The starting design is a nanobody of 126 residues, modelled on the surface of PurS, a subunit of the bacterial enzyme phosphoribosylformylglycinamidine synthase, which works in purine biosynthesis. Both chains are numbered sequentially from their first residue.

Target, PurS: MTKVQIVVTVRKGTLDPEARTIRRALRKSGADIDDLKVGKWFEVEFPNLNKEEALKEAEKIAKNVLSNPVVHQCIIKES
Starting nanobody: QVQLVESGGGLVQAGGSLRLSCAASGRTISDLSVGWFRQAQGKEREFVATINGGTGSTYYTNSVKGRFTISRDDATNTVYLQMNSLKPEDTAIYYCAATDELIVSDDADAELFDYWGQGTQVTVSS

Predicted structure:
Amino acid sequence: MTKVQIVVTVRKGTLDPEARTIRRALRKSGADIDDLKVGKWFEVEFPNLNKEEALKEAEKIAKNVLSNPVVHQCIIKES
Amino acid sequence: QVQLVESGGGLVQAGGSLRLSCAASGRTISDLSVGWFRQAQGKEREFVATINGGTGSTYYTNSVKGRFTISRDDATNTVYLQMNSLKPEDTAIYYCAATDELIVSDDADAELFDYWGQGTQVTVSS
């Protein structure tokens, strides 16, 4: 059993409507912030893959299923 | 602690080639995701290419695809950036950077990288 974490965020310079909406709400409520980023955290469990195999598979999943490479970036590590 | 030392920069005519080297010490290079960033005068640092640790997957910014190739030599603990068909707009200081995690992006944020080299100047004349 190998667990792998995948974090998917919007690339720098790409519009993120969810982050913009939250930033606006925070500033309206009085928060003194410069910026806010929003991302999704995934933990994938591989019952039959070792570390090397699981990281390779996680890269494929991140690239092909969990993200759109045009607008996202992914960070992957073993749990 | 990881130390990264770049080399191979210089002056070259447009259409020419250069190979940059990034020698690592303190860690095995194949355990790291290693990338190249560049900064032209008056501009922000921009992503060029990465090679992921372990998996060896590579990613390139669009403007260099087909011209630049990133590679890794485990025997010398070194990552290379082969730059072919160089253009004046490739003129910049090139930085080697590394992180422990795998990066999936054609335009990775520099903030994702923990270790940085000193930079090497590449100048492409017309």

In the model, the nanobody sits on one helix, one strand and two nearby loops of the target. CDR2 faces the helix: N52, T55 and S57 all hydrogen-bond to the target's E59, T55 also rests against L55, and Y59 lies along K63. CDR3 does most of the rest. Its L102 and V104 pair backbone to backbone with I76 and C74 on the target's strand, while E101, S105 and L112 lie over the strand's side chains. Its acids meet the basic loops: D107 forms a salt bridge with R11, E111 forms one with K37, and D109 hydrogen-bonds to K12 and Q73. Every structure and every binding effect described here comes from computation; none has been measured.

Each step tries one or more swaps on the reference, meaning the best design so far. The first combines S57G in CDR2 with D107E and E111S in CDR3. What happens when one acid is lengthened and two polar contacts are trimmed?

Predicted binding is reduced, so the starting design remains the reference. S57 gives up its hydrogen bond to the target's E59, and G57 only grazes that residue. E107 keeps both the contact and the salt bridge with R11. S111 has no lasting partner, so the salt bridge from E111 to K37 is gone. N52 also loses its bond to E59. The likely reason is the loss of polar and charged pairing, though the three swaps can't be judged separately.

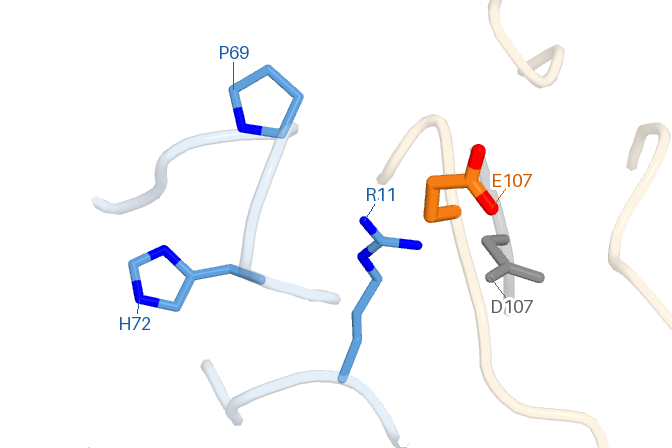
Close-up of D107E near the target's R11, P69 and H72, with the old side chain in gray, the new one in orange and the target's residues in blue. Only one of the repeated predictions is pictured each time, with dashes for its possible hydrogen bonds; the discussion ignores those that don't recur across predictions.

Next come T55V and S57K in CDR2, together with D109R in CDR3. Can the loops accept these changes in polarity and charge?

The trio is predicted to destabilize the complex strongly, and the reference stands. In the reference, T55 touches L55 and bonds to E59, S57 bonds to E59, and D109 holds K12 and Q73. With the swaps, the model no longer places the nanobody reliably, so no new contacts can be read. One plausible cause is that R109 brings a positive charge to a patch already holding K12 and K37, but the other two swaps may contribute.

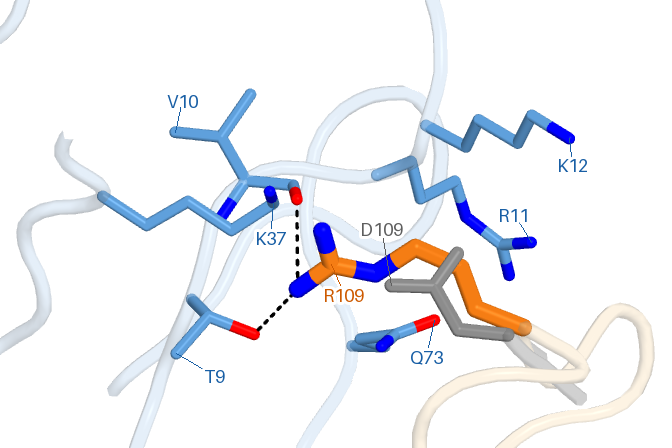
Close-up of D109R with the target's T9, V10, R11, K12, K37 and Q73.

T55K now comes alone. Position 55 sits in CDR2, facing a helix that carries the acids E52 and E59. Does a lysine do well there?

No: predicted binding is reduced, and the reference is kept. T55 had rested on the target's L55 and bonded to E59; K55 merely comes near E52, without a salt bridge. N52 loses its bond to E59 as well. Probably a long, charged side chain is a poor replacement for a compact one beside nonpolar L55.

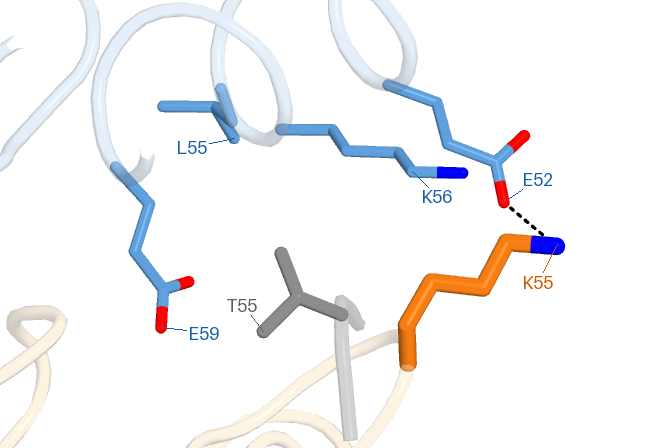
Close-up of T55K with the target's E52, L55, K56 and E59.

The next step joins S57R in CDR2 to D109E and L112V in CDR3. Is a longer acid at 109 as good as the original, given these companions?

Predicted binding is strongly reduced, and the reference does not move. R57 lies against the target's E59 but brings its positive charge close to K63. E109 gains a salt bridge with K37 and keeps its backbone hydrogen bond to Q73, yet loses its hold on K12 and its side-chain bond to Q73. V112 still touches I75 but no longer Q73. Elsewhere, E111 loses its salt bridge with K37. Like charges near K63 may be part of the trouble; the combination hides each swap's share.

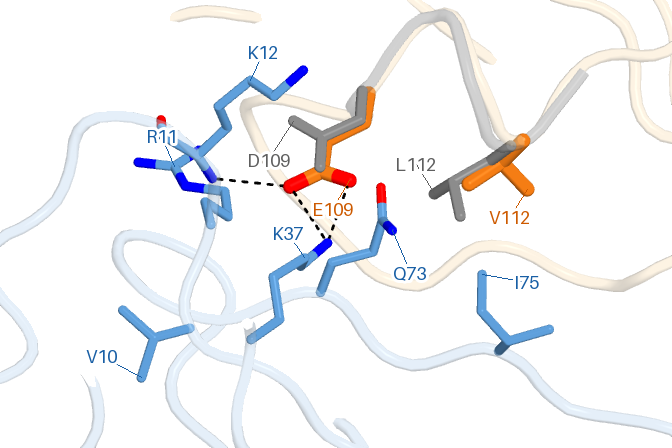
Close-up of D109E and L112V with the target's V10, R11, K12, K37, Q73 and I75.

Now a small trim in the middle of CDR3: I103V, which removes one carbon from a side chain at the edge of the interface. Does so little matter?

It does, since predicted binding is improved, and the design with V103 becomes the reference. I103 had only brushed the target's C74 and I75; V103 brushes C74 alone. Its neighbor V104 shifts its side-chain contact from C74 to I76. These changes are too small to explain the gain.

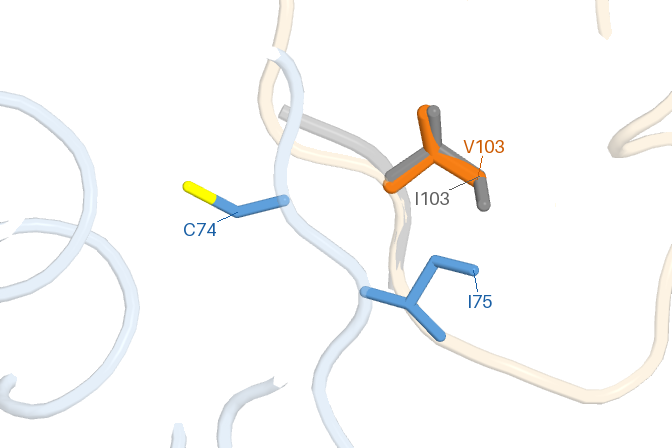
Close-up of I103V with the target's C74 and I75.

G54 lies at the tip of CDR2 and has no settled contact with the target. What does G54I do?

This swap is predicted to stabilize the complex, and I54 joins V103 in the reference. Where glycine offered no side chain, I54 now lies against the target's E52. The simplest inference is one of size: a larger side chain covers surface that glycine leaves open.

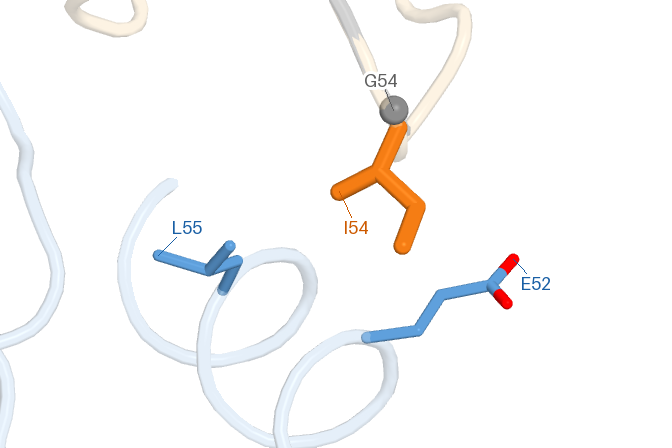
Close-up of G54I with the target's E52 and L55.

V104, in CDR3, is tested next with V104K. Could a lysine take the place of this valine?

Predicted binding is strongly reduced, so the valine stays. In the reference, V104 touches the target's E59, K63 and I76, and its backbone pairs with C74. With K104 the model loses any dependable placement, and no contacts can be compared. A positive charge is probably unwelcome beside K63 and nonpolar I76.

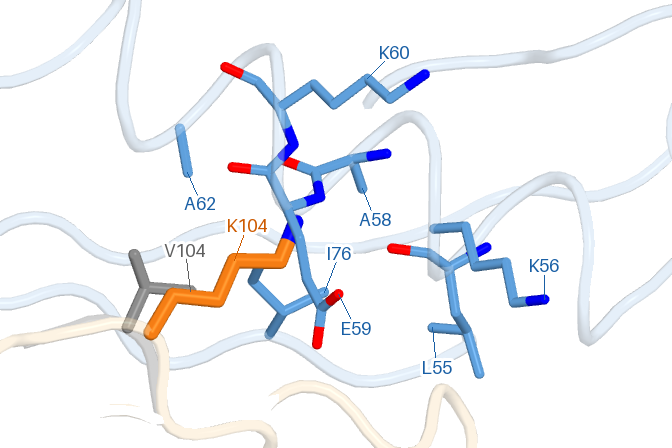
Close-up of V104K, laid onto the earlier design's pose, with the target's L55, K56, A58, E59, K60, A62 and I76.

Three CDR3 swaps follow together: E101N, L102I and D109K. How much of the loop's grip survives?

Too little, as the set is predicted to destabilize the complex strongly; the reference holds. N101 still touches the target's K77 but loses I75 and the salt bridge that E101 made with K77. I102 keeps its backbone pairing and contact with I76, but not L55 or E59. K109 touches only K12, losing R11, Q73 and all of D109's hydrogen bonds. There are gains elsewhere, including a bond from Y59 to E59, but they don't compensate. Setting a lysine among basic residues at 109 is a likely contributor, not a proven sole cause.

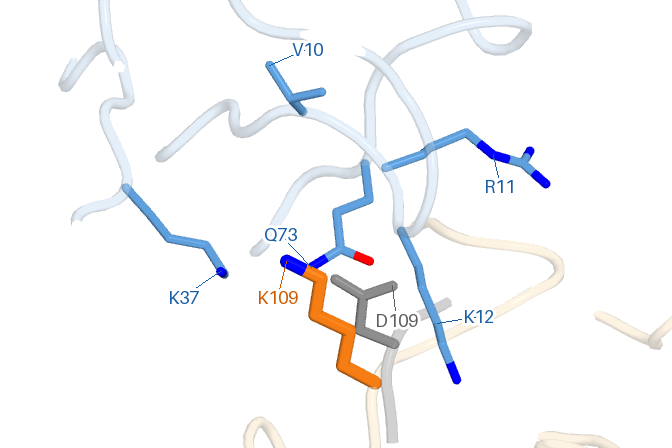
Close-up of D109K with the target's V10, R11, K12, K37 and Q73.

Y59N shrinks an aromatic residue at the end of CDR2. In the reference, is that tyrosine worth keeping?

It appears so: predicted binding is strongly reduced by this single swap, and Y59 stays. The tyrosine only skims the target's E59 and K63, while N59 reaches nothing. V104 also lets go of E59, although D109 gains a salt bridge with K37. Losing the large aromatic side chain may leave the edge of the helix uncovered, but the listed contacts look too slight to account for so large a drop.

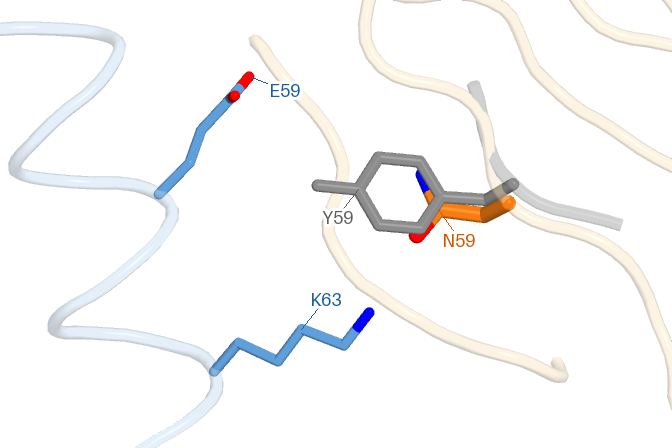
Close-up of Y59N with the target's E59 and K63.

D107 sits in CDR3 beside the target's basic loop. If D107Y exchanges its charge for an aromatic ring, does the contact hold?

Predicted binding is reduced, and the aspartate remains in the reference. D107 had touched R11, bonded to it through its backbone and formed a salt bridge with it. Y107 lies against R11 and Q73, but both the bond and the salt bridge disappear. I54 also loses E52, and L102 loses L55. A neutral tyrosine cannot replace the charge pairing with R11, which probably outweighs the added contact.

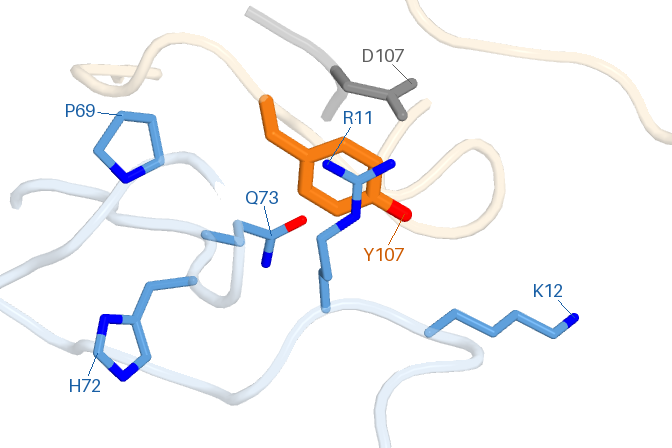
Close-up of D107Y with the target's R11, K12, P69, H72 and Q73.

The next step spans both loops: T55Y in CDR2, with L102V and L112N in CDR3. Do a larger residue at 55 and two altered leucines suit the surface?

Together they are predicted to destabilize the complex strongly, and none is carried forward. T55 had touched the target's L55, K56 and E59 and bonded to E59; Y55 touches and bonds to K56 only. V102 keeps its pairing and contact with I76 but loses L55 and E59. N112 bonds to Q73 and still meets I75. D109 loses its side-chain bond to the backbone of K12. One likely factor is that the shorter V102 covers less nonpolar surface than leucine, though the effects remain mixed.

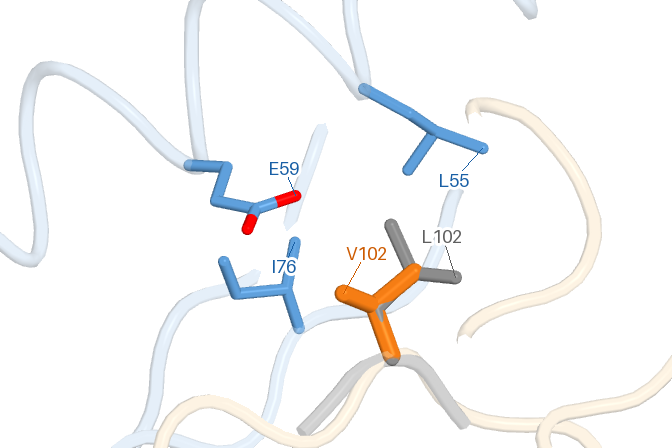
Close-up of L102V with the target's L55, E59 and I76.

S105 is a small CDR3 residue resting on the target's Q73. What follows from S105N, which adds size and hydrogen-bonding ability?

Predicted binding is strongly reduced, and the serine stays. That is surprising from the contacts alone: N105 keeps Q73 and gains hydrogen bonds to the backbone of H72 and C74. The only listed loss is D109's contact with R11. The contacts don't explain the result, and they show that extra hydrogen bonds need not mean better predicted binding.

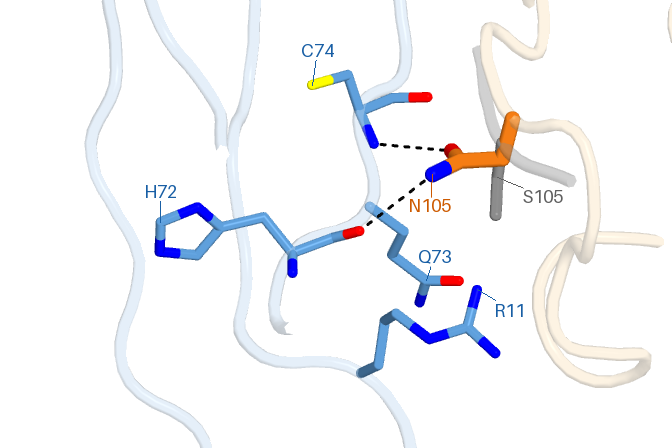
Close-up of S105N with the target's R11, H72, Q73 and C74.

N52H and I54L in CDR2 are now combined with E101F in CDR3. What becomes of a polar contact, an aliphatic one and a charged one when all three change?

Predicted binding is improved, and all three swaps enter the reference. N52 had bonded to the target's E59, whereas H52 only skims L55. L54 reaches K51 as well as E52. F101 keeps its contact with I75 and K77 but gives up the salt bridge with K77. Around them, Y59 gains a bond to E59 and D106 a salt bridge with R11, while T55 loses its hold on E59. An aromatic, nonpolar F101 plausibly suits I75 better than an acid does, but the gain belongs to the group.

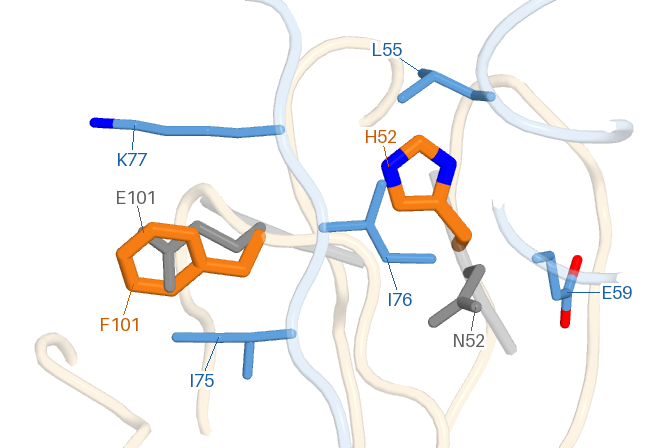
Close-up of E101F and N52H with the target's L55, E59, I75, I76 and K77.

I29V in CDR1, T55I in CDR2 and D100E in CDR3 form the next set. Do they add anything to this reference?

Predicted binding is essentially unchanged, so the reference is retained. Position 29 has no lasting contact before or after. I55 keeps the target's L55 and K56 and adds E52, which fits a nonpolar side chain beside L55. E100 forms a salt bridge with K77 that D100 lacked. Why these additions bring no predicted gain isn't clear from the contacts.

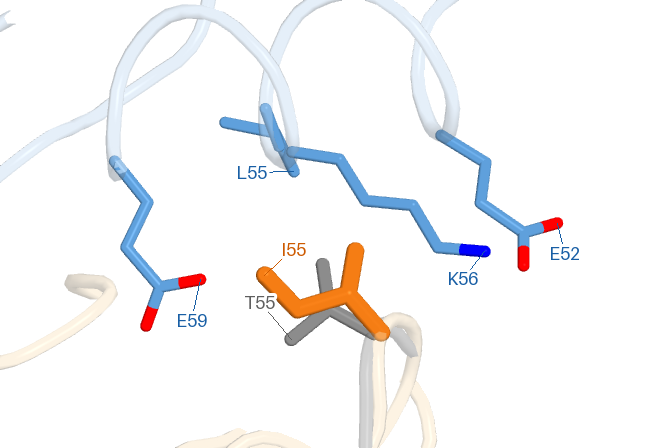
Close-up of T55I with the target's E52, L55, K56 and E59.

L112V returns, this time by itself. Does the shorter side chain matter near the end of CDR3?

Hardly: predicted binding stays about level, and L112 is kept. Leucine and valine both rest against the target's I75. They are both nonpolar, which probably makes them interchangeable here.

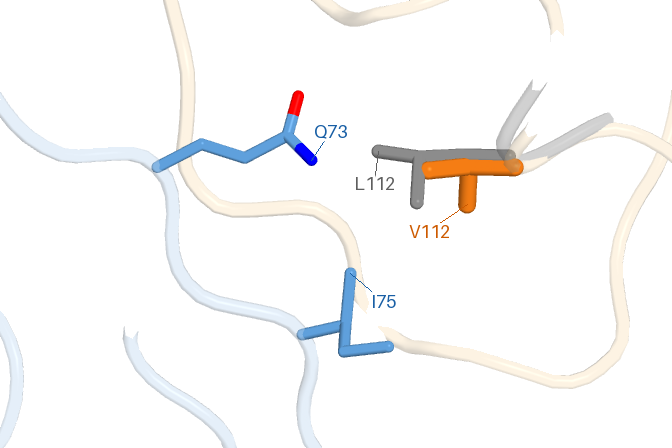
Close-up of L112V with the target's Q73 and I75.

L54N in CDR2 is joined by S105Q and A108Q in CDR3. Can more polar side chains serve at these three places?

Not as a set, since predicted binding is reduced and the reference stands. N54 keeps the target's K51 and E52 and adds L55. Q105 touches R11 as well as Q73, while Q108 loses even the faint contact A108 had with Q73. Y59 gains contact with K63 and a bond to it, but D106 loses its salt bridge with R11. That lost charge pairing may matter, though the new contacts make the result hard to explain fully.

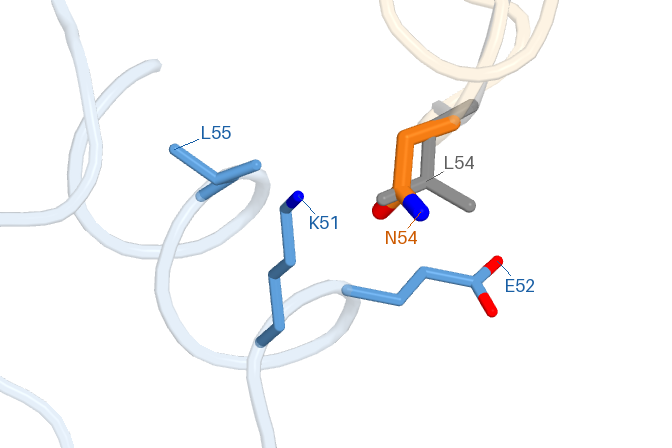
Close-up of L54N with the target's K51, E52 and L55.

The best design overall therefore carries N52H, G54L, E101F and I103V relative to the start, and its predicted binding is far better.

Final nanobody: QVQLVESGGGLVQAGGSLRLSCAASGRTISDLSVGWFRQAQGKEREFVATIHGLTGSTYYTNSVKGRFTISRDDATNTVYLQMNSLKPEDTAIYYCAATDFLVVSDDADAELFDYWGQGTQVTVSS

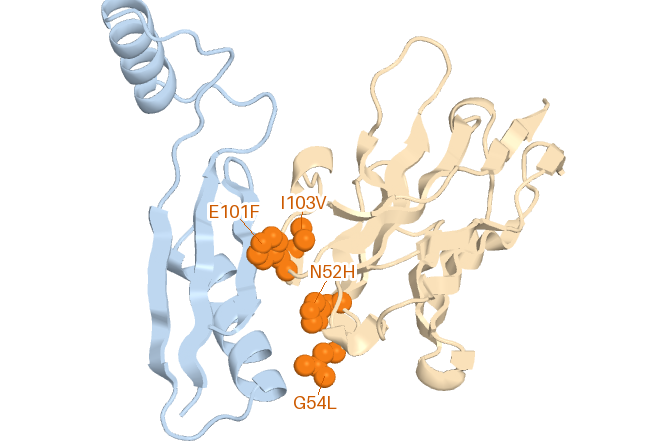
The whole final complex, with the target in pale blue, the nanobody in pale orange and the side chains that differ from the start shown as orange spheres.

What does this target want from a binder? The predictions favor acids facing its basic loops. In the final model D106 and D107 pair with R11, D109 and E111 with K37, and framework E44 with K12. At 107, tyrosine alone lowers predicted binding, while glutamate keeps the salt bridge but was tried only in a losing group. At 109, arginine, glutamate and lysine all appear in strongly losing groups, so aspartate is the safest choice, though its separate effect is untested.

Over the strand, the predictions favor nonpolar side chains: V104, where lysine alone is strongly unfavorable; L102, whose isoleucine and valine versions appear only in losing groups; and leucine or valine at 112. F101 belongs to an improving group, and V103 improves on isoleucine by itself. S105 should stay small, since asparagine there is strongly unfavorable despite its new bonds.

Against the helix, an aliphatic residue at 54 is favored over glycine, and Y59 over asparagine. Position 55 accepts threonine, or isoleucine in a neutral group, but not lysine. S57 bonds to E59 in the final model, and its replacements appear only in losing groups. Above all, the predictions advise against adding positive charge near R11, K12, K37 or K63, and against judging a swap by its number of contacts alone.